# Substitutions at the interface between a nanobody and CynR

Target, the HTH-type transcriptional regulator CynR from Gammaproteobacteria: MLNTHHLETFKTLVETGSFTQTAQRLGLTQPAVSQHIKKLEQGLGATLLVRHGRTTELTAAGKVLVQHINELENCYARFISQWDKRIAGSKKEMDQLAVG

Starting nanobody: EVQLVESGGGLVQPGGSLTLSCAASGSSFTNYFFAWYRQAPGKKRELVAEIDDLGTAEYMDSVKGRFTISRDNAKNSVYLQMNSLRAEDTAVYYCAALHVSLSDTVTPHWGQGTLVTVSS

Predicted structure:
Amino acid sequence: MLNTHHLETFKTLVETGSFTQTAQRLGLTQPAVSQHIKKLEQGLGATLLVRHGRTTELTAAGKVLVQHINELENCYARFISQWDKRIAGSKKEMDQLAVG
Amino acid sequence: EVQLVESGGGLVQPGGSLTLSCAASGSSFTNYFFAWYRQAPGKKRELVAEIDDLGTAEYMDSVKGRFTISRDNAKNSVYLQMNSLRAEDTAVYYCAALHVSLSDTVTPHWGQGTLVTVSS
């Protein structure tokens, strides 16, 4: 199973386009961001990012991974919604008290 | 990042109908759950209806059978059809986009709101 912290790092890097901004946003060092990407690439057996001159772009594998991360997040959101309604109903109650 | 603009609010008589629209711009419309909230004067903002990425909707009890939330992924839009309106439905209605990260961080995005007044 891929590490969810590494997946979050990758998604943040795609969103910012910057290793520096990704590191700042996540409270990591730039080498740690690079290590998270390398761990994903090792686990998947594919390169996720490539250099085109001064820019970094997604590979075809990188685009597939972004799609997969989005699907994982939606699946998790649906689970949490059902959990709150059926098991931990207090979260819905707390959300209403916090709005306003 | 998503930006939300509500429209369709106005003055309507009790028993009337109104359709609210929420246009979303920015990336990844299909990666959001959407909701309508409302806030009446002197009251806290409350959840009215929500819709997940698959189009499954849920409603607060007082609006079930009268209100319908829907989403159109092709138009990047969310709708609230309001029928059988009552004076108690008078409020500013807000569209919200909700995203949950893999780190369990919930990130809401809010529109600016549209006023619905139900009065004779």

The site is helical, formed mainly by target residues 4–11 and 69–85. The nanobody's third binding loop, CDR3, meets the target's nonpolar L7, L72, Y76 and A77 beside the charged K11 and E73. CDR1 lies against target N70, N74, A77 and R78, while acidic CDR2 residues face target R78 and K85.

Every structure and every effect on binding described here comes from computation rather than experiment. Numbering is sequential along each chain and follows no antibody scheme. All substitutions are in the nanobody, and each mutant is built from and compared with the incumbent, the best design so far.

## 1. Positions 53, 102 and 104

Combining D to P at position 53, L to Q at 102 and D to R at 104 gives a far poorer predicted binder. In the incumbent, D53 forms a salt bridge with target R78, L102 rests against target L7, L72 and E73, and D104 hydrogen-bonds to target Y76. The mutant has no reliable pose, and the three effects cannot be separated.

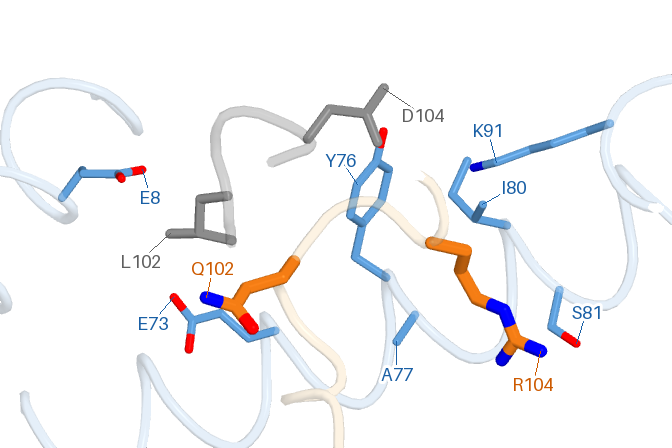
L to Q at 102 and D to R at 104, overlaid on the incumbent's pose near target E73, Y76 and I80, with old side chains gray, new ones orange and target residues blue. In every panel, a dashed line is a polar contact in that particular model; the discussion ignores those that don't recur across predictions.

## 2. Positions 33, 100 and 101

With F to P at position 33, V to I at 100 and S to R at 101, the mutant comes out behind in the prediction. F33 originally covers target A77 and R78, V100 meets target Y76 and A77, and S101 makes little contact. Losing the aromatic ring may matter, but the mutant's placement is uncertain and no substitution is isolated.

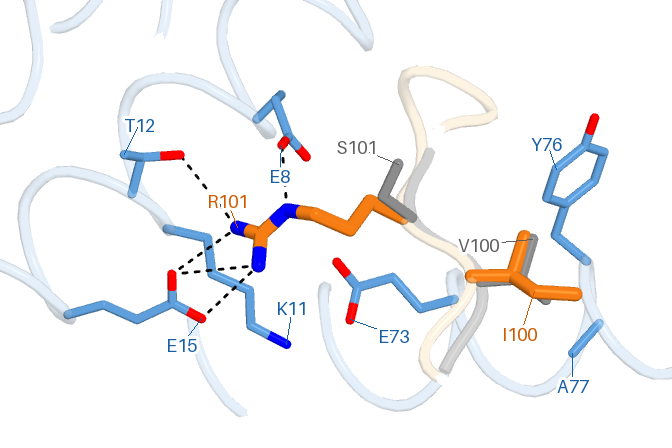
S to R at 101 and V to I at 100, with target E8, E73, Y76 and A77.

## 3. Position 102

L to W at position 102 is expected to hurt binding. Leucine fits among target L7, L72 and E73, where the larger indole may lack room, although no dependable pose confirms this.

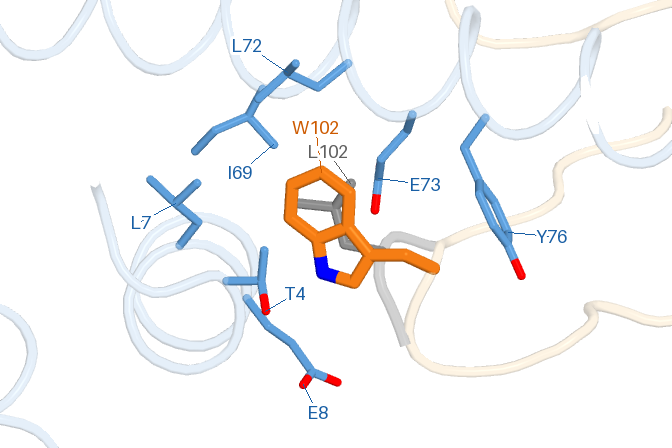
L to W at 102, with target L7, L72 and E73.

## 4. Position 58

E to A at position 58 leaves the mutant far behind in the prediction. Glutamate lies along target K85 and pairs with its charge. The new arrangement is uncertain, but alanine cannot form that salt bridge, which plausibly explains the loss.

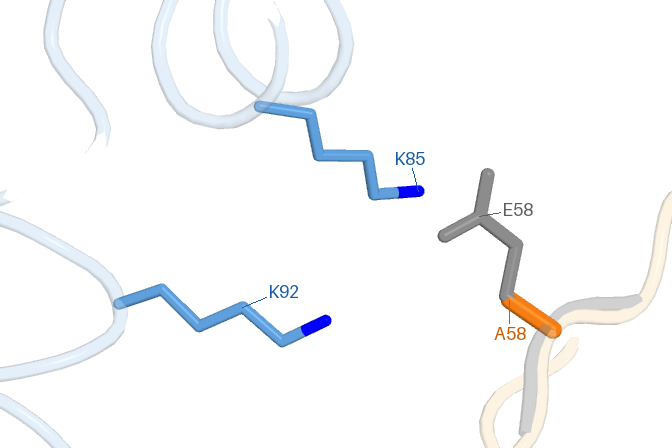
E to A at 58, overlaid on the incumbent's pose near target K85 and K92.

## 5. Position 100

V to F at position 100 makes a much poorer predicted binder. Valine sits against target Y76 and A77. The mutant cannot be placed with confidence, so crowding of the helix by the ring is only an inference.

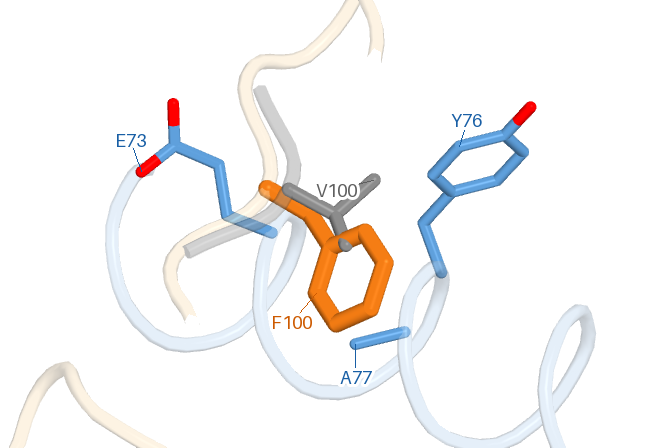
V to F at 100, with target E73, Y76 and A77.

## 6. Position 102

L to R at position 102 is expected to hurt greatly. No trustworthy pose emerges, but a long, charged side chain probably suits leucine's place against target L7 and L72 poorly, even with the acidic target E73 nearby.

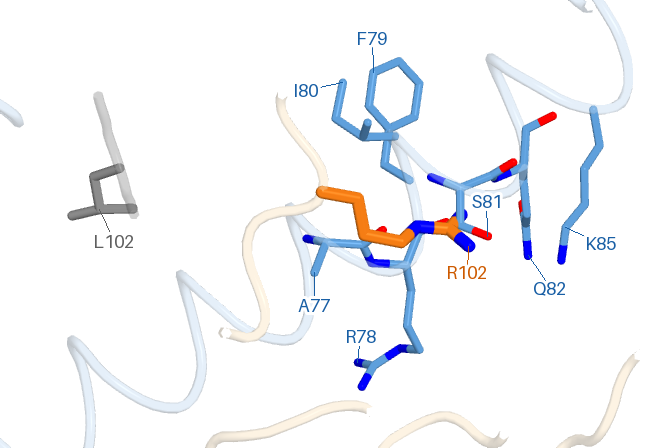
L to R at 102, overlaid on the incumbent's pose, with target A77, R78, I80 and S81.

## 7. Positions 33, 54 and 102

Together, F to Y at position 33, L to F at 54 and L to I at 102 fall far behind in the prediction. The original residues contact target A77 and R78 and the patch around target L72. These fairly conservative substitutions suggest that exact shape matters, but without a reliable pose the cause stays open.

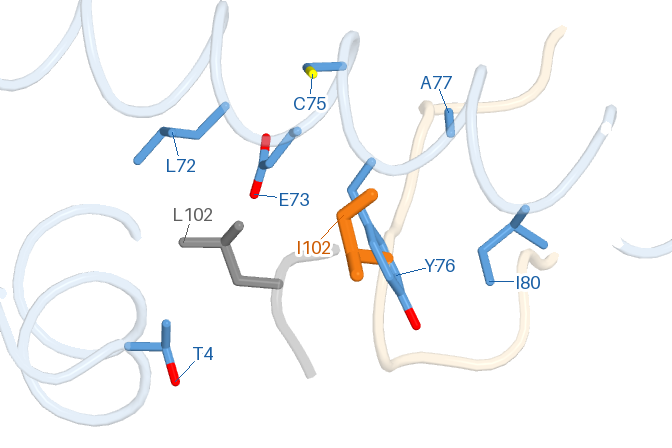
L to I at 102, overlaid on the incumbent's pose near target L72, E73 and Y76.

## 8. Positions 33, 58 and 99

The mutant with F to P at position 33, E to D at 58 and H to R at 99 is a far poorer predicted binder. It removes the ring over target A77, shortens the acid that reaches target K85 and replaces a hydrogen-bond partner of target K11 and E73. Its own contacts are uncertain, and any of the three could contribute.

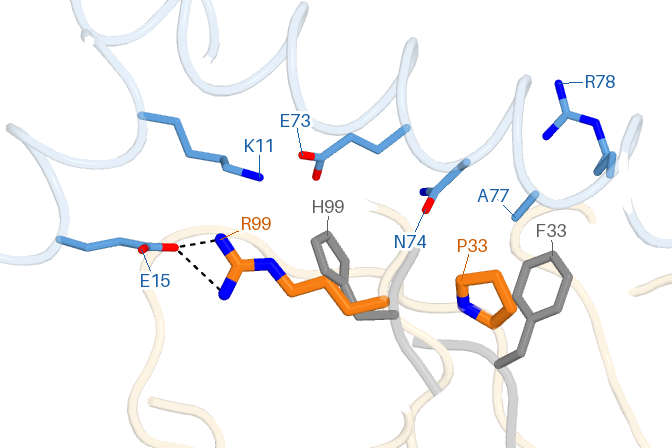
H to R at 99 and F to P at 33, with target K11, E73, A77 and R78.

## 9. Position 54

L to D at position 54 is expected to hurt badly. Leucine leans on target R78. Although aspartate offers a complementary charge, no convincing pose results, which suggests that nonpolar contact with the arginine matters more here.

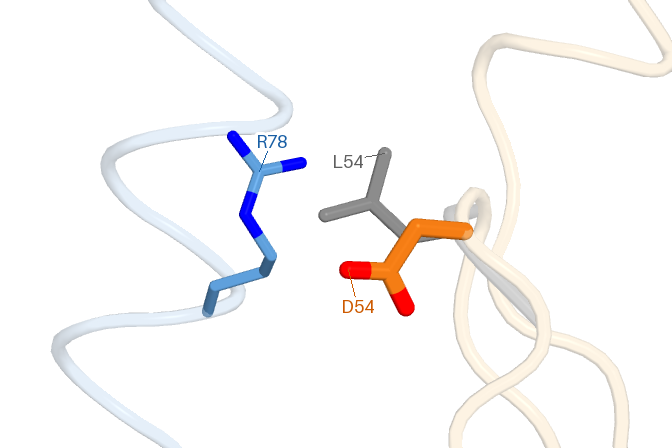
L to D at 54, overlaid on the incumbent's pose beside target R78.

## 10. Position 108

P to Y at position 108 comes out far ahead in the prediction and is carried forward. Neither residue touches the target consistently, so direct contacts do not explain the gain. Replacing the rigid proline may let CDR3 adopt a more suitable shape.

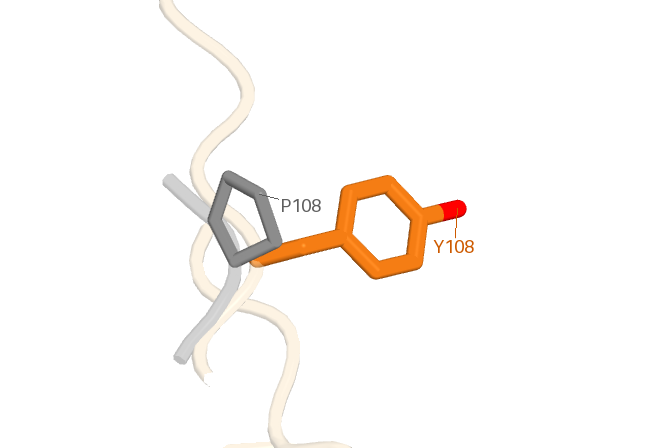
P to Y at 108, with no target residue close enough to draw.

## 11. Positions 58, 100 and 104

E to Q at position 58, V to R at 100 and D to L at 104 produce a much poorer predicted binder. R100 gains a salt bridge to target D84, and L104 contacts target Y76 and I80 but gives up the hydrogen bond to Y76. Q58 hydrogen-bonds to target K85, which loses its salt bridges to both nanobody E58 and E50. The losses apparently outweigh the gains.

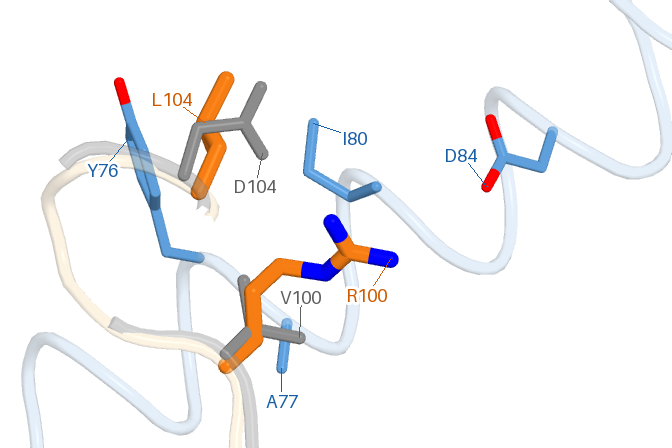
V to R at 100 and D to L at 104, with target Y76, A77, I80 and D84.

## 12. Position 99

On its own, H to R at position 99 is expected to hurt severely. Arginine replaces histidine's hydrogen bond to target E73 with a salt bridge and bonds to target N74, but brings positive charge close to target K11. Nanobody T30 and N31 lose their hydrogen bonds to target N74, and N31 also loses one to target K11. Repulsion and the disturbance of CDR1 are both plausible causes.

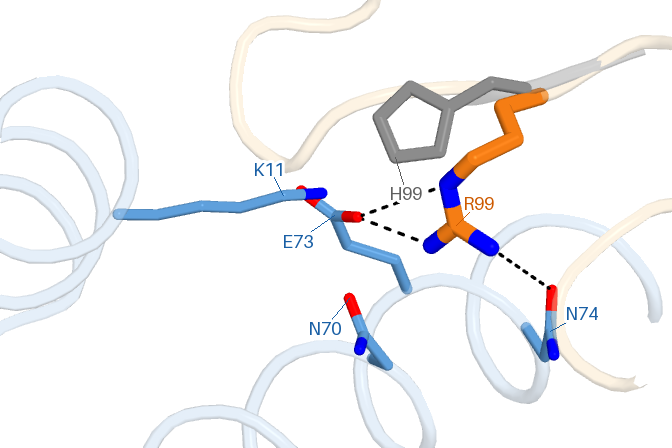
H to R at 99, with target K11, N70, E73 and N74.

## 13. Positions 31, 99 and 104

A mutant carrying N to Q at position 31, H to R at 99 and D to G at 104 trails the incumbent in the prediction. Q31 keeps the hydrogen bond to target K11 but loses those to target N70 and N74. R99 pairs with target E15 and E73 yet again approaches K11, and G104 only grazes target Y76. The individual costs are unresolved.

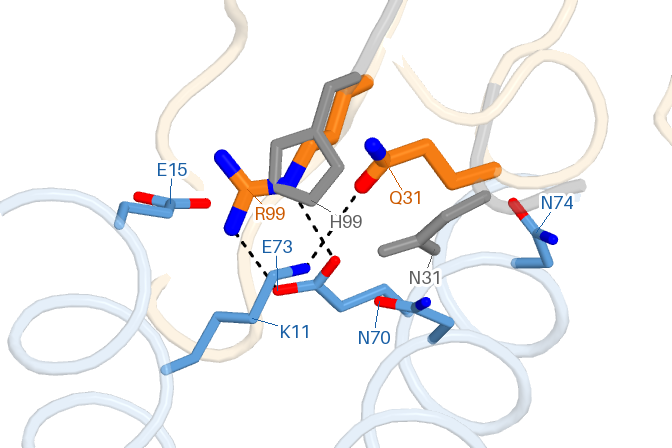
N to Q at 31 and H to R at 99, with target K11, E15, N70, E73 and N74.

## 14. Position 103

S to R at position 103 yields a poorer predicted binder. Serine hydrogen-bonds to target E8, whereas arginine forms a salt bridge with it and also bonds to target H5. These apparently favorable contacts do not account for the result.

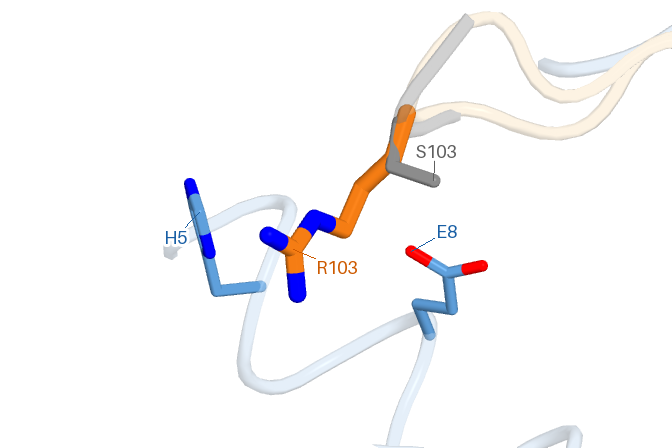
S to R at 103, with target H5 and E8.

## 15. Positions 52, 104 and 106

D to Q at position 52, D to G at 104 and V to K at 106 are together expected to help, and all three are kept. Q52 trades contact with target R78 for a hydrogen bond to target S81. K106 forms a salt bridge with target D84, where valine had no steady contact. These gains appear to outweigh reduced contact with target Y76 and the lost bridge from nanobody E50 to target K85, though no single substitution can take the credit.

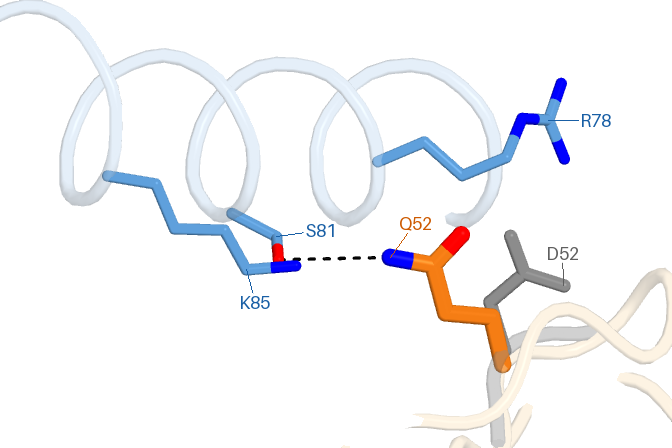
D to Q at 52, with target R78, S81 and K85.

## 16. Position 100

V to H at position 100 comes out behind in the prediction. Both residues touch target A77, so the contacts offer no clear explanation. A larger, polar ring may suit alanine's methyl group less well.

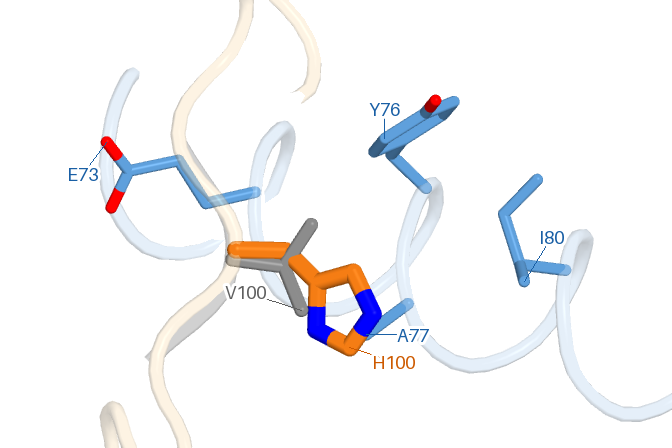
V to H at 100, with target E73, Y76, A77 and I80.

## 17. Positions 28, 54 and 102

Combining S to R at position 28, L to F at 54 and L to E at 102 is expected to hurt greatly. R28 remains peripheral and F54 still meets target R78, but the pose shifts. E102 loses contact with target L72 and puts a negative charge near target E73, a likely liability that is not tested alone.

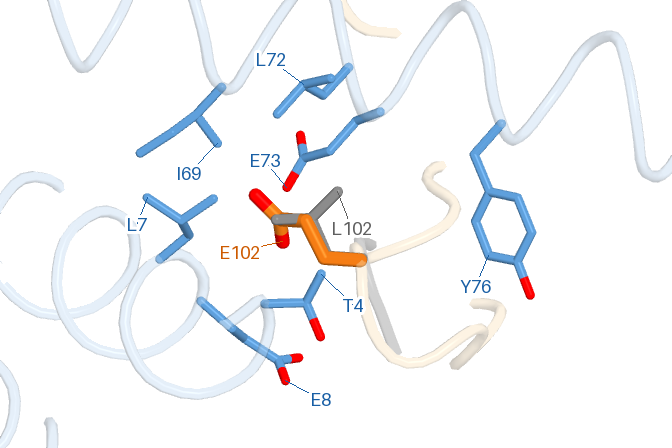
L to E at 102, with target T4, L7, I69, L72 and E73.

## 18. Position 100

With V to N at position 100, the nanobody is a poorer predicted binder. Contact with target A77 persists, but nanobody K106 loses its salt bridge to target D84. Asparagine is close to valine in size, so polarity or shape probably matters as well as bulk.

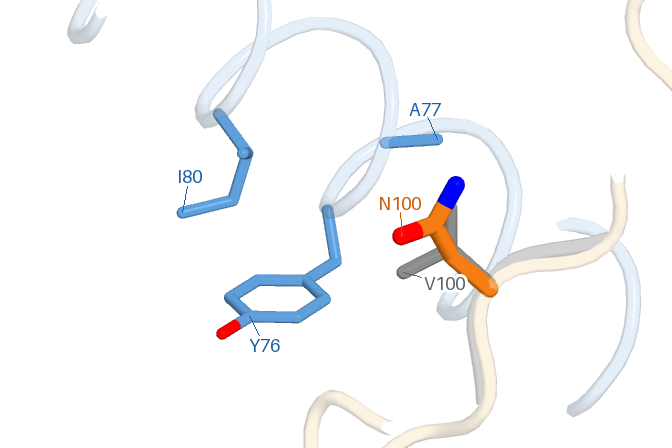
V to N at 100, with target Y76, A77 and I80.

## 19. Positions 53, 58 and 103

D to Y at position 53, E to W at 58 and S to H at 103 put the mutant far behind in the prediction. H103 retains a hydrogen bond to target E8, but the salt bridges to target R78 and K85 disappear. The nanobody shifts, gaining contacts through its F29 while losing hydrogen bonds from its T30 and N31. The new contacts seem not to compensate.

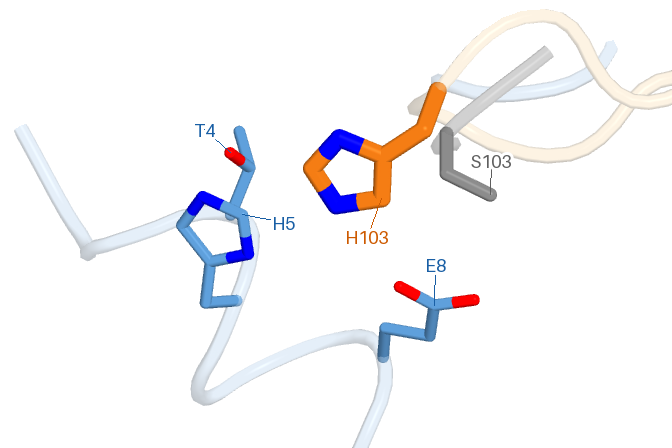
S to H at 103, with target T4, H5 and E8.

## The best design and what the predictions favor

The best design, mutant 15, is a far better predicted binder than the start. It carries D to Q at position 52, D to G at 104, V to K at 106 and P to Y at 108.

Final nanobody: EVQLVESGGGLVQPGGSLTLSCAASGSSFTNYFFAWYRQAPGKKRELVAEIQDLGTAEYMDSVKGRFTISRDNAKNSVYLQMNSLRAEDTAVYYCAALHVSLSGTKTYHWGQGTLVTVSS

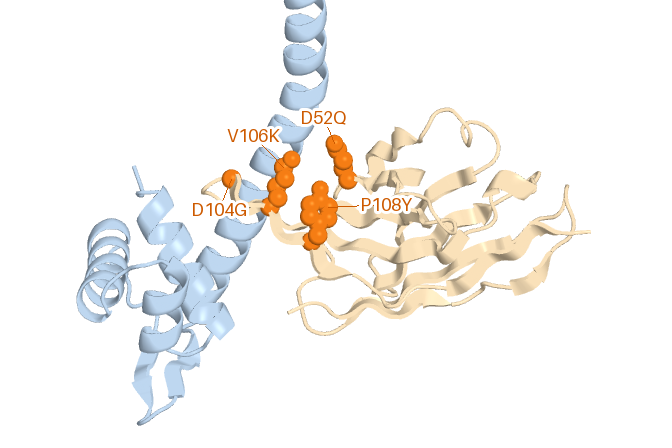
The final complex, with the target pale blue, the nanobody pale orange and side chains that differ from the start as orange spheres.

The predictions favor a closely fitted nonpolar center: nanobody L102 against target L7 and L72, V100 against target A77, and L54 against target R78. Nanobody F33 also covers target A77 and R78, though it is never varied alone.

Around this center they favor compact polar residues, with nanobody N31 bonding to target K11, N70 and N74, H99 to target E73, and S103 to target E8. Complementary charges complete the interface, with nanobody E58 facing target K85 and, on the evidence of combined mutants, D53 facing target R78 and K106 facing target D84. Tyrosine is strongly preferred to proline at nanobody position 108 despite making no steady contact.

The predictions disfavor bulky or polar replacements at nanobody positions 100 and 102, aspartate at 54, loss of the acid at 58, and arginine at 99 or 103, even where it adds a salt bridge.